# A helical minibinder against an archaeal tetratricopeptide repeat protein

The target was a tetratricopeptide repeat protein from Archaea, possibly a single domain of it.

Target sequence: MGSADEDIREGERLLNEFDYKGALARFDKAVKNAPNDPRGYFGKAEAAMGEQKASVDQILEWYRKAVDLDKKNVFYLTTLGSFCVEVGKFNEAEEFYNRATEIDEESAPLYYSEFAIGYYMRAPIIYEKFLDDKTMTMIKKKTLEYLLKAMDTTPAQAKQLIDAK

Starting design: SMTEEEIERAIEERKERKELFKEFTAAVAAGDGKRLVELVDELIALIEKYNDPENAEFAKILIGLLELQKIRYRKIYGL

The predicted pose of the binder on its target:
Amino acid sequence: MGSADEDIREGERLLNEFDYKGALARFDKAVKNAPNDPRGYFGKAEAAMGEQKASVDQILEWYRKAVDLDKKNVFYLTTLGSFCVEVGKFNEAEEFYNRATEIDEESAPLYYSEFAIGYYMRAPIIYEKFLDDKTMTMIKKKTLEYLLKAMDTTPAQAKQLIDAK
Amino acid sequence: SMTEEEIERAIEERKERKELFKEFTAAVAAGDGKRLVELVDELIALIEKYNDPENAEFAKILIGLLELQKIRYRKIYGL
């Protein structure tokens, strides 16, 4: 087990304990010892988002590096997509979401559910602009589109099932 | 602009949601349909916890669709 593996495990443990500063320090060490291991960059992005000190651009850079180093990692793609929704980069979010479902089509209904809730739970944009009525309408539309995809159903069919229940 | 409290609440919600979907992934991998149904109930609770009261009608629609998802999981996993 290399020292990068130990730093990754410890960084993840510290994230689970909400020690974002400690986690970031461990992921920094992992990146220095293994600059081609995507887990260090992904961990840095996760830790930095919890600490709330890094800029959106810095966090995006770390997420993108992790994706570049492991291009078919669906978890990285969906996490980056979710972050893009949070910061109002909706076109980019859709790109990463589409890549995720193309790679793992069997699990697509689960991913569609996650995308739907990510859009619905879209908190006020933390790192970008205030939400306006047009953006809120688009967010609600995306929420419903993805949830209906997750169930492989239409609005009319869903309404019939809800009413019959 | 958002208040510091609103930002912290949004970060808390995101963290809870990410942890919940990690459990969804694990339950699918384990073929644990009973756990999947429980996780949908936890997702409904998360929506209710963080819901904006001004979005109550939309939240009702989402929760209704999630109740349908529970029925689907029960059918898929023979529950």

The structures here were all predicted, and every judgment about binding was drawn from them without any measurement.

The starting design had 79 residues and three helices. Helix 1 made mixed polar and nonpolar contacts: binder R14 and R17 formed salt bridges with target E86, while binder F21 lay against target S113, E114 and I117. Helix 2 touched target I117, Y120 and M121. Helix 3 laid F58 and several leucines along a largely hydrophobic surface that included target Y120, L144, L147 and M151.

Every change was made in the binder, and each variant was compared with the template, meaning the best design so far.

## 1. N55M

With N55M, the modelled interface deteriorated. The loop asparagine had hydrogen-bonded to target K140. Methionine instead rested against target Y120 and M136, with a backbone hydrogen bond to Y120, while binder F21 and I47 lost hydrophobic contacts elsewhere. In this setting, the gains apparently did not cover the losses.

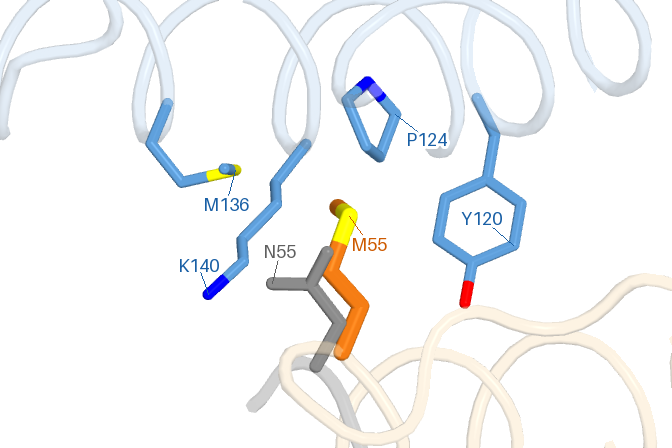
N55M near target Y120, M136 and K140, with the old side chain gray, the new one orange and target residues blue. Here and below, any dashes link polar atoms that lie close in one sampled model; the text counts only contacts that most of the models share.

## 2. L62A

The L62A variant underperformed in silico. Leucine had reached from helix 3 to target Y120 and T143, and with alanine the binder could not be placed reliably. A lone methyl group may have left too much space unfilled.

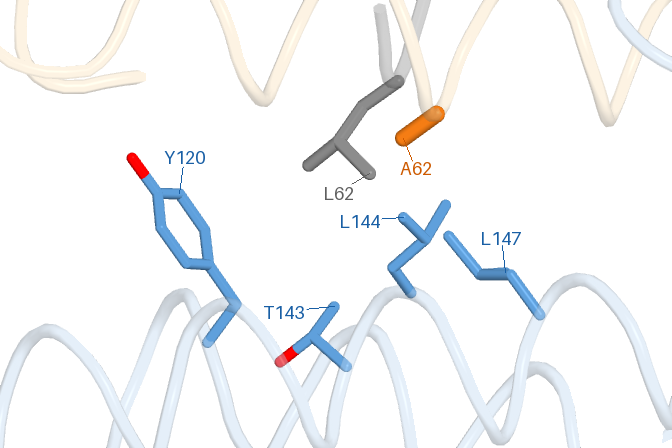
L62A beside target Y120, T143, L144 and L147.

## 3. R17A and N51T

Predicted affinity decreased when R17A was combined with N51T. The arginine had made a salt bridge with target E86 and a hydrogen bond to target S82, and the asparagine had hydrogen-bonded to target Y120. No dependable model of the complex emerged, and the two changes' effects could not be separated.

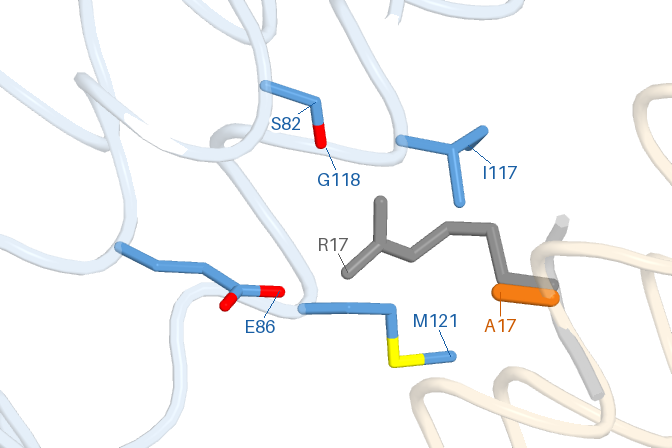
R17A near target S82, E86 and I117, with the variant laid onto the earlier design's pose.

## 4. L43M and L65I

The variant carrying L43M and L65I was expected to be a weaker binder. Binder L43 had touched target I117, and binder L65 had met target L147, M151 and I162. Both replacements were hydrophobic, yet the binding position became uncertain, so side-chain shape may have mattered at either site.

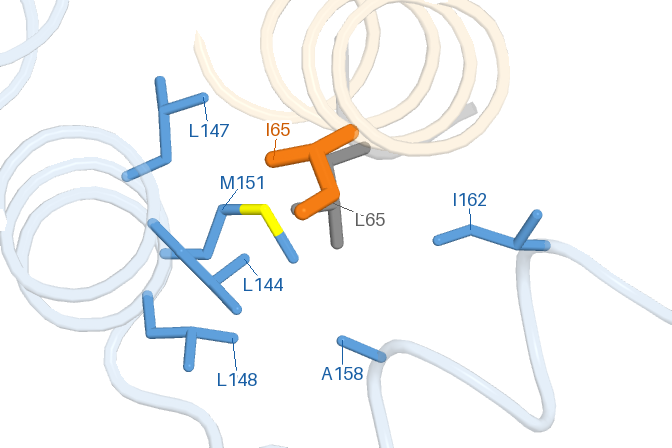
L65I among target L144, L147, M151 and I162.

## 5. F21L

F21L lowered the predicted affinity. The aromatic ring had covered target S113, E114 and I117, whereas leucine only grazed target E114 and G118. The binder shifted, making some new contacts but losing those of its A10, E13 and R14 with target I126, M121 and M49. The broad ring probably helped seat helix 1.

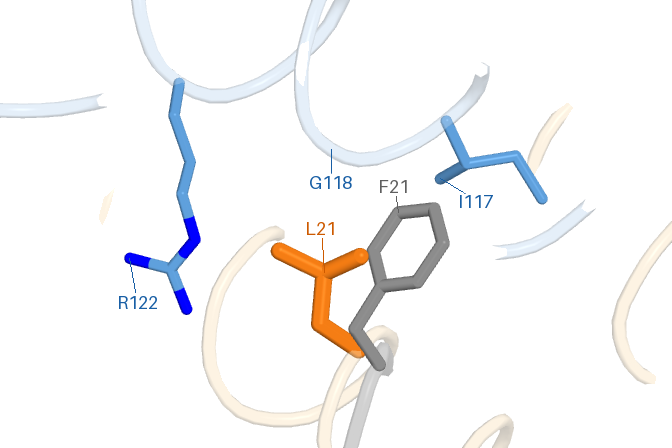
F21L near target I117, G118 and R122, with the old binder laid onto the new pose.

## 6. N55M and L62V

Together, N55M and L62V greatly improved the modelled interface, and this variant became the template. Methionine lay against target Y120, M136 and K140, while valine contacted target L147 in place of Y120 and T143. The gain came even though binder R14 lost its salt bridge with target E86.

N55M alone had underperformed, so the shorter valine may have let the loop and helix 3 settle into a fit that suited methionine. L62V was never tested alone, however, so its share remained unknown.

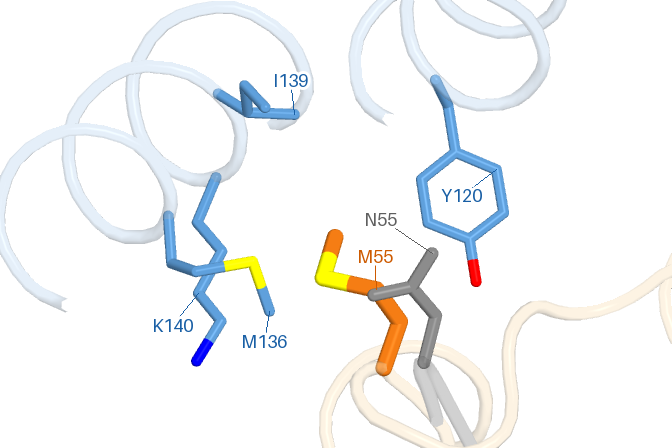
N55M beside target Y120, M136, I139 and K140.

## 7. F24M

The F24M variant outperformed the template in silico and replaced it. Both side chains touched target L110, though flexible methionine may have fitted it more comfortably. Elsewhere, binder A10 gained a backbone hydrogen bond to target R122, and binder K18 and K22 met target T79 and F75, suggesting a small adjustment along helix 1.

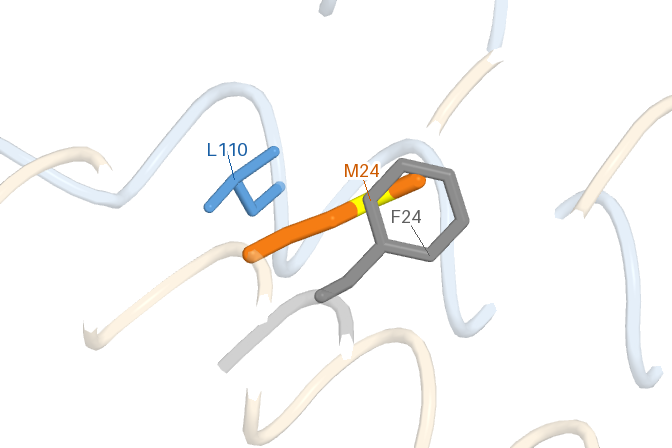
F24M next to target L110.

## 8. I11L and R14Y

Predicted affinity increased with I11L and R14Y, and both were carried forward. At binder position 11, leucine merely brushed target Q52, which isoleucine had rested against. Tyrosine kept the arginine's contacts with target M49 and E86 and its hydrogen bond to target S82, while also lying against that serine. A ring tipped with a hydroxyl plausibly suited this partly polar patch, though the pairing left the credit uncertain.

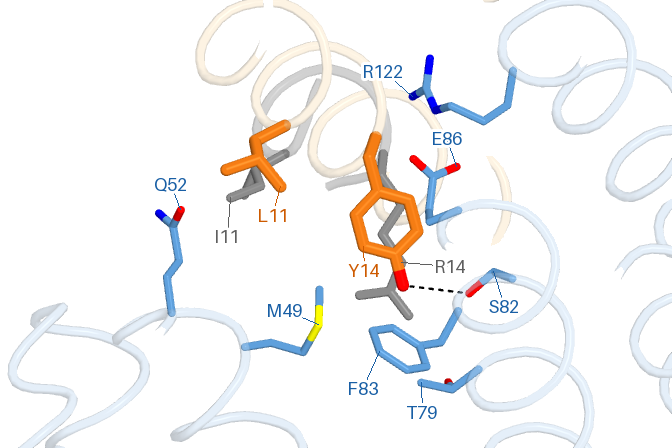
R14Y and I11L near target M49, Q52, S82 and E86.

## 9. K22E

K22E left the predicted affinity about the same, and the template was kept. Glutamate touched target F75 just as lysine had. That contact probably relied on the side chain's carbon stem, with little regard for the charge at its tip.

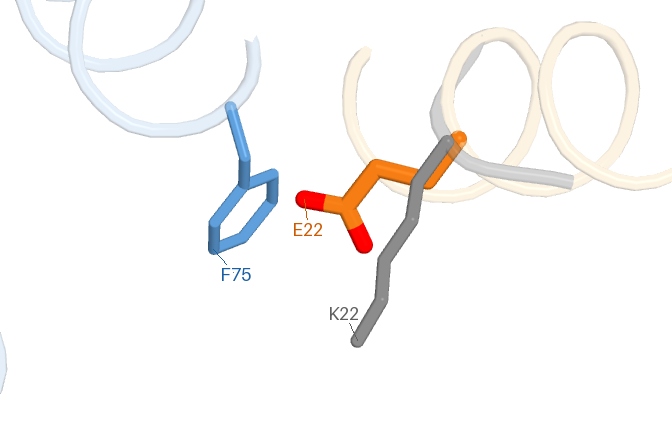
K22E beside target F75.

## 10. Y14I

The modelled interface deteriorated with Y14I. Isoleucine touched target E86 and R122, but gave up the contact with target M49 and the hydrogen bond to target S82. Binder A10 also lost its backbone hydrogen bond. Hydrophobicity alone seemed insufficient here, since tyrosine and arginine had both offered reach and a polar tip.

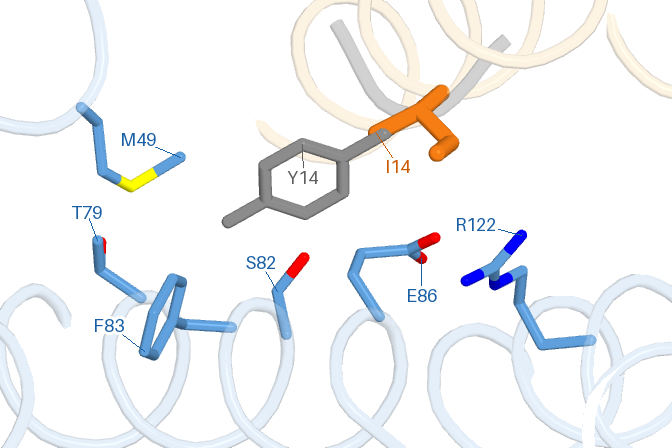
Y14I near target M49, S82, E86 and R122.

## 11. E13W and F21L

With E13W and F21L, the variant was expected to be a much weaker binder. The glutamate had formed a salt bridge with target R122, and the phenylalanine had covered target S113 and E114. The prediction now offered no trustworthy arrangement of the complex. F21L had already underperformed alone, so the tryptophan's own cost was unclear.

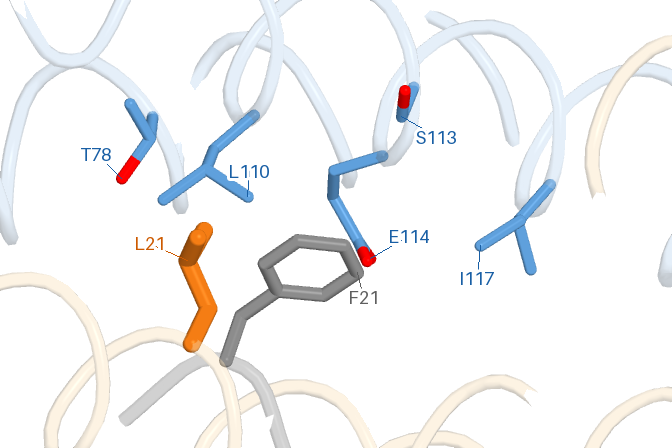
F21L near target L110, S113, E114 and I117.

## 12. R17A

Predicted affinity decreased sharply with R17A. Arginine had paired with target E86 while lying along target I117 and G118, but alanine made only slight contact with target M121. Binder A10 and E13 also lost their bonds to target R122. The arginine thus appeared to anchor this region, despite sitting near the like charge of target R122.

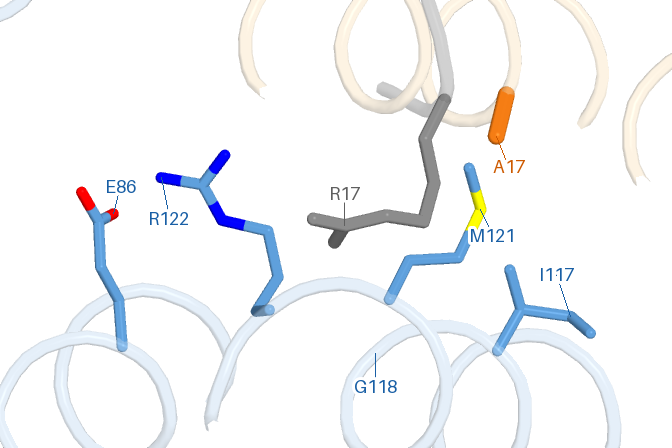
R17A among target E86, I117, G118, M121 and R122.

## 13. K15P

The K15P variant underperformed badly in silico. Lysine had only skimmed target Y20, and proline made no consistent target contact, a difference too small to explain the result. Proline lacks the backbone hydrogen that a helix needs, so it may have strained helix 1. More distant contacts, made by binder V28 and I47, also disappeared.

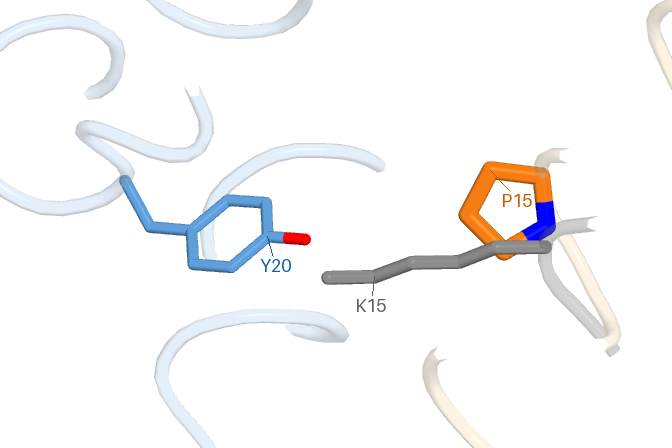
K15P near target Y20.

## 14. M55N and V62L

M55N and V62L restored two starting residues, and the modelled interface deteriorated greatly. Methionine had contacted target Y120 and M136, and valine target L147. Without them, the binder's placement was unreliable. The pair evidently still mattered after the changes in helix 1.

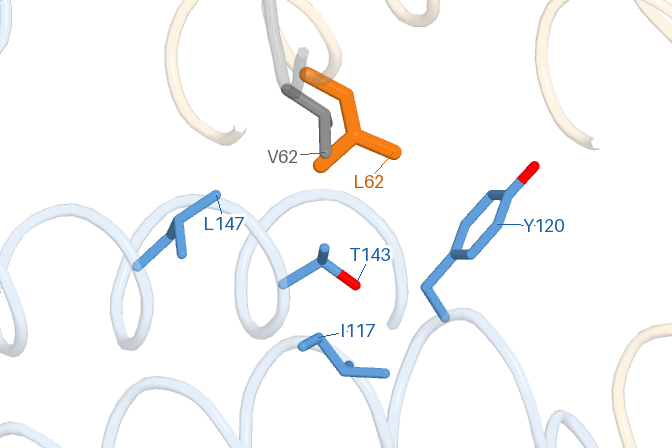
V62L among target I117, Y120, T143 and L147.

## 15. D52L and L65I

The D52L and L65I variant performed about as well as the template in silico, and neither change was kept. Leucine at binder position 52 reached target P124, whereas aspartate had made no lasting contact. Isoleucine preserved the contact with target L147. This tolerance hinted that L43M had been the problem in variant 4, although the template differed.

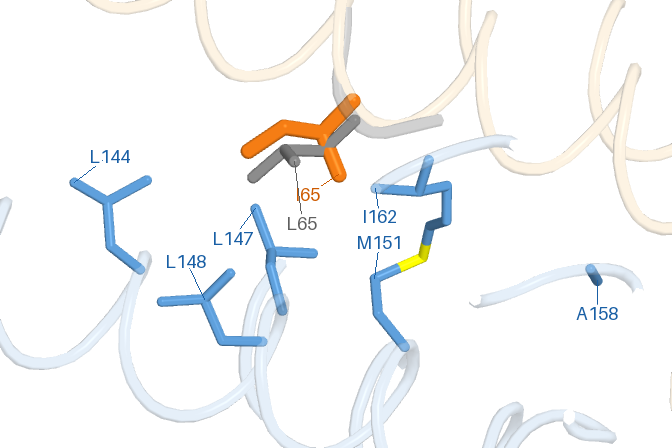
L65I near target L144, L147, M151 and I162.

## 16. R17H

R17H was expected to make a far weaker binder. Histidine touched target I117 and M121 but lacked the salt bridge with target E86. Binder A10, E13 and Y14 lost polar bonds as well. Like alanine, the shorter and mostly neutral histidine apparently could not supply arginine's combination of reach and charge.

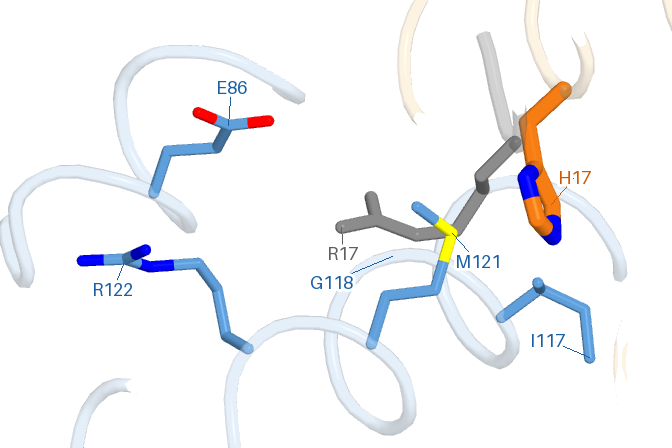
R17H among target E86, I117, M121 and R122.

## The final design

The best design was variant 8, which carried I11L, R14Y, F24M, N55M and L62V. It far outperformed the starting design in silico, and its interface was predicted with confidence.

Final sequence: SMTEEEIERALEEYKERKELFKEMTAAVAAGDGKRLVELVDELIALIEKYNDPEMAEFAKIVIGLLELQKIRYRKIYGL

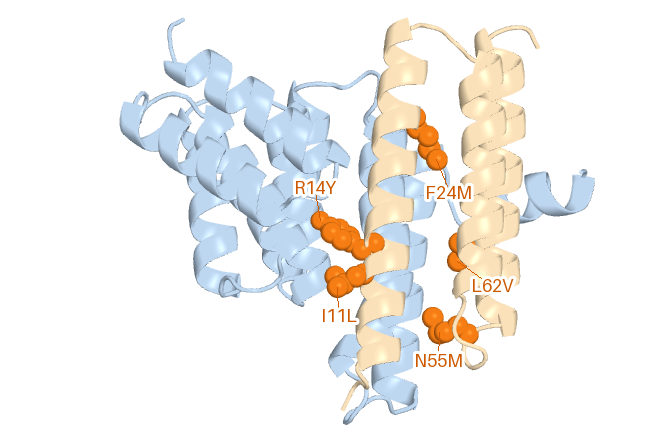
The whole final complex, with the target pale blue, the binder pale orange and the side chains that differ from the start as orange spheres.

## What this target wants from a binder

Along binder helix 1, the predictions favored arginine at 17 to reach target E86, and tyrosine at 14 to span target M49 and S82. They also favored phenylalanine at 21 over target S113 and E114, and methionine at 24 against target L110. Binder position 22 accepted either charge.

Farther along the binder, the predictions favored methionine at 55 together with valine at 62, facing target Y120, M136 and L147. Binder F58, L65 and L68 completed this hydrophobic face, although F58 and L68 were never varied.

The predictions argued against shortening the binder side chains at 14, 17 or 21, placing alanine at 62, introducing methionine at 55 while leucine remained at 62, and putting proline within helix 1.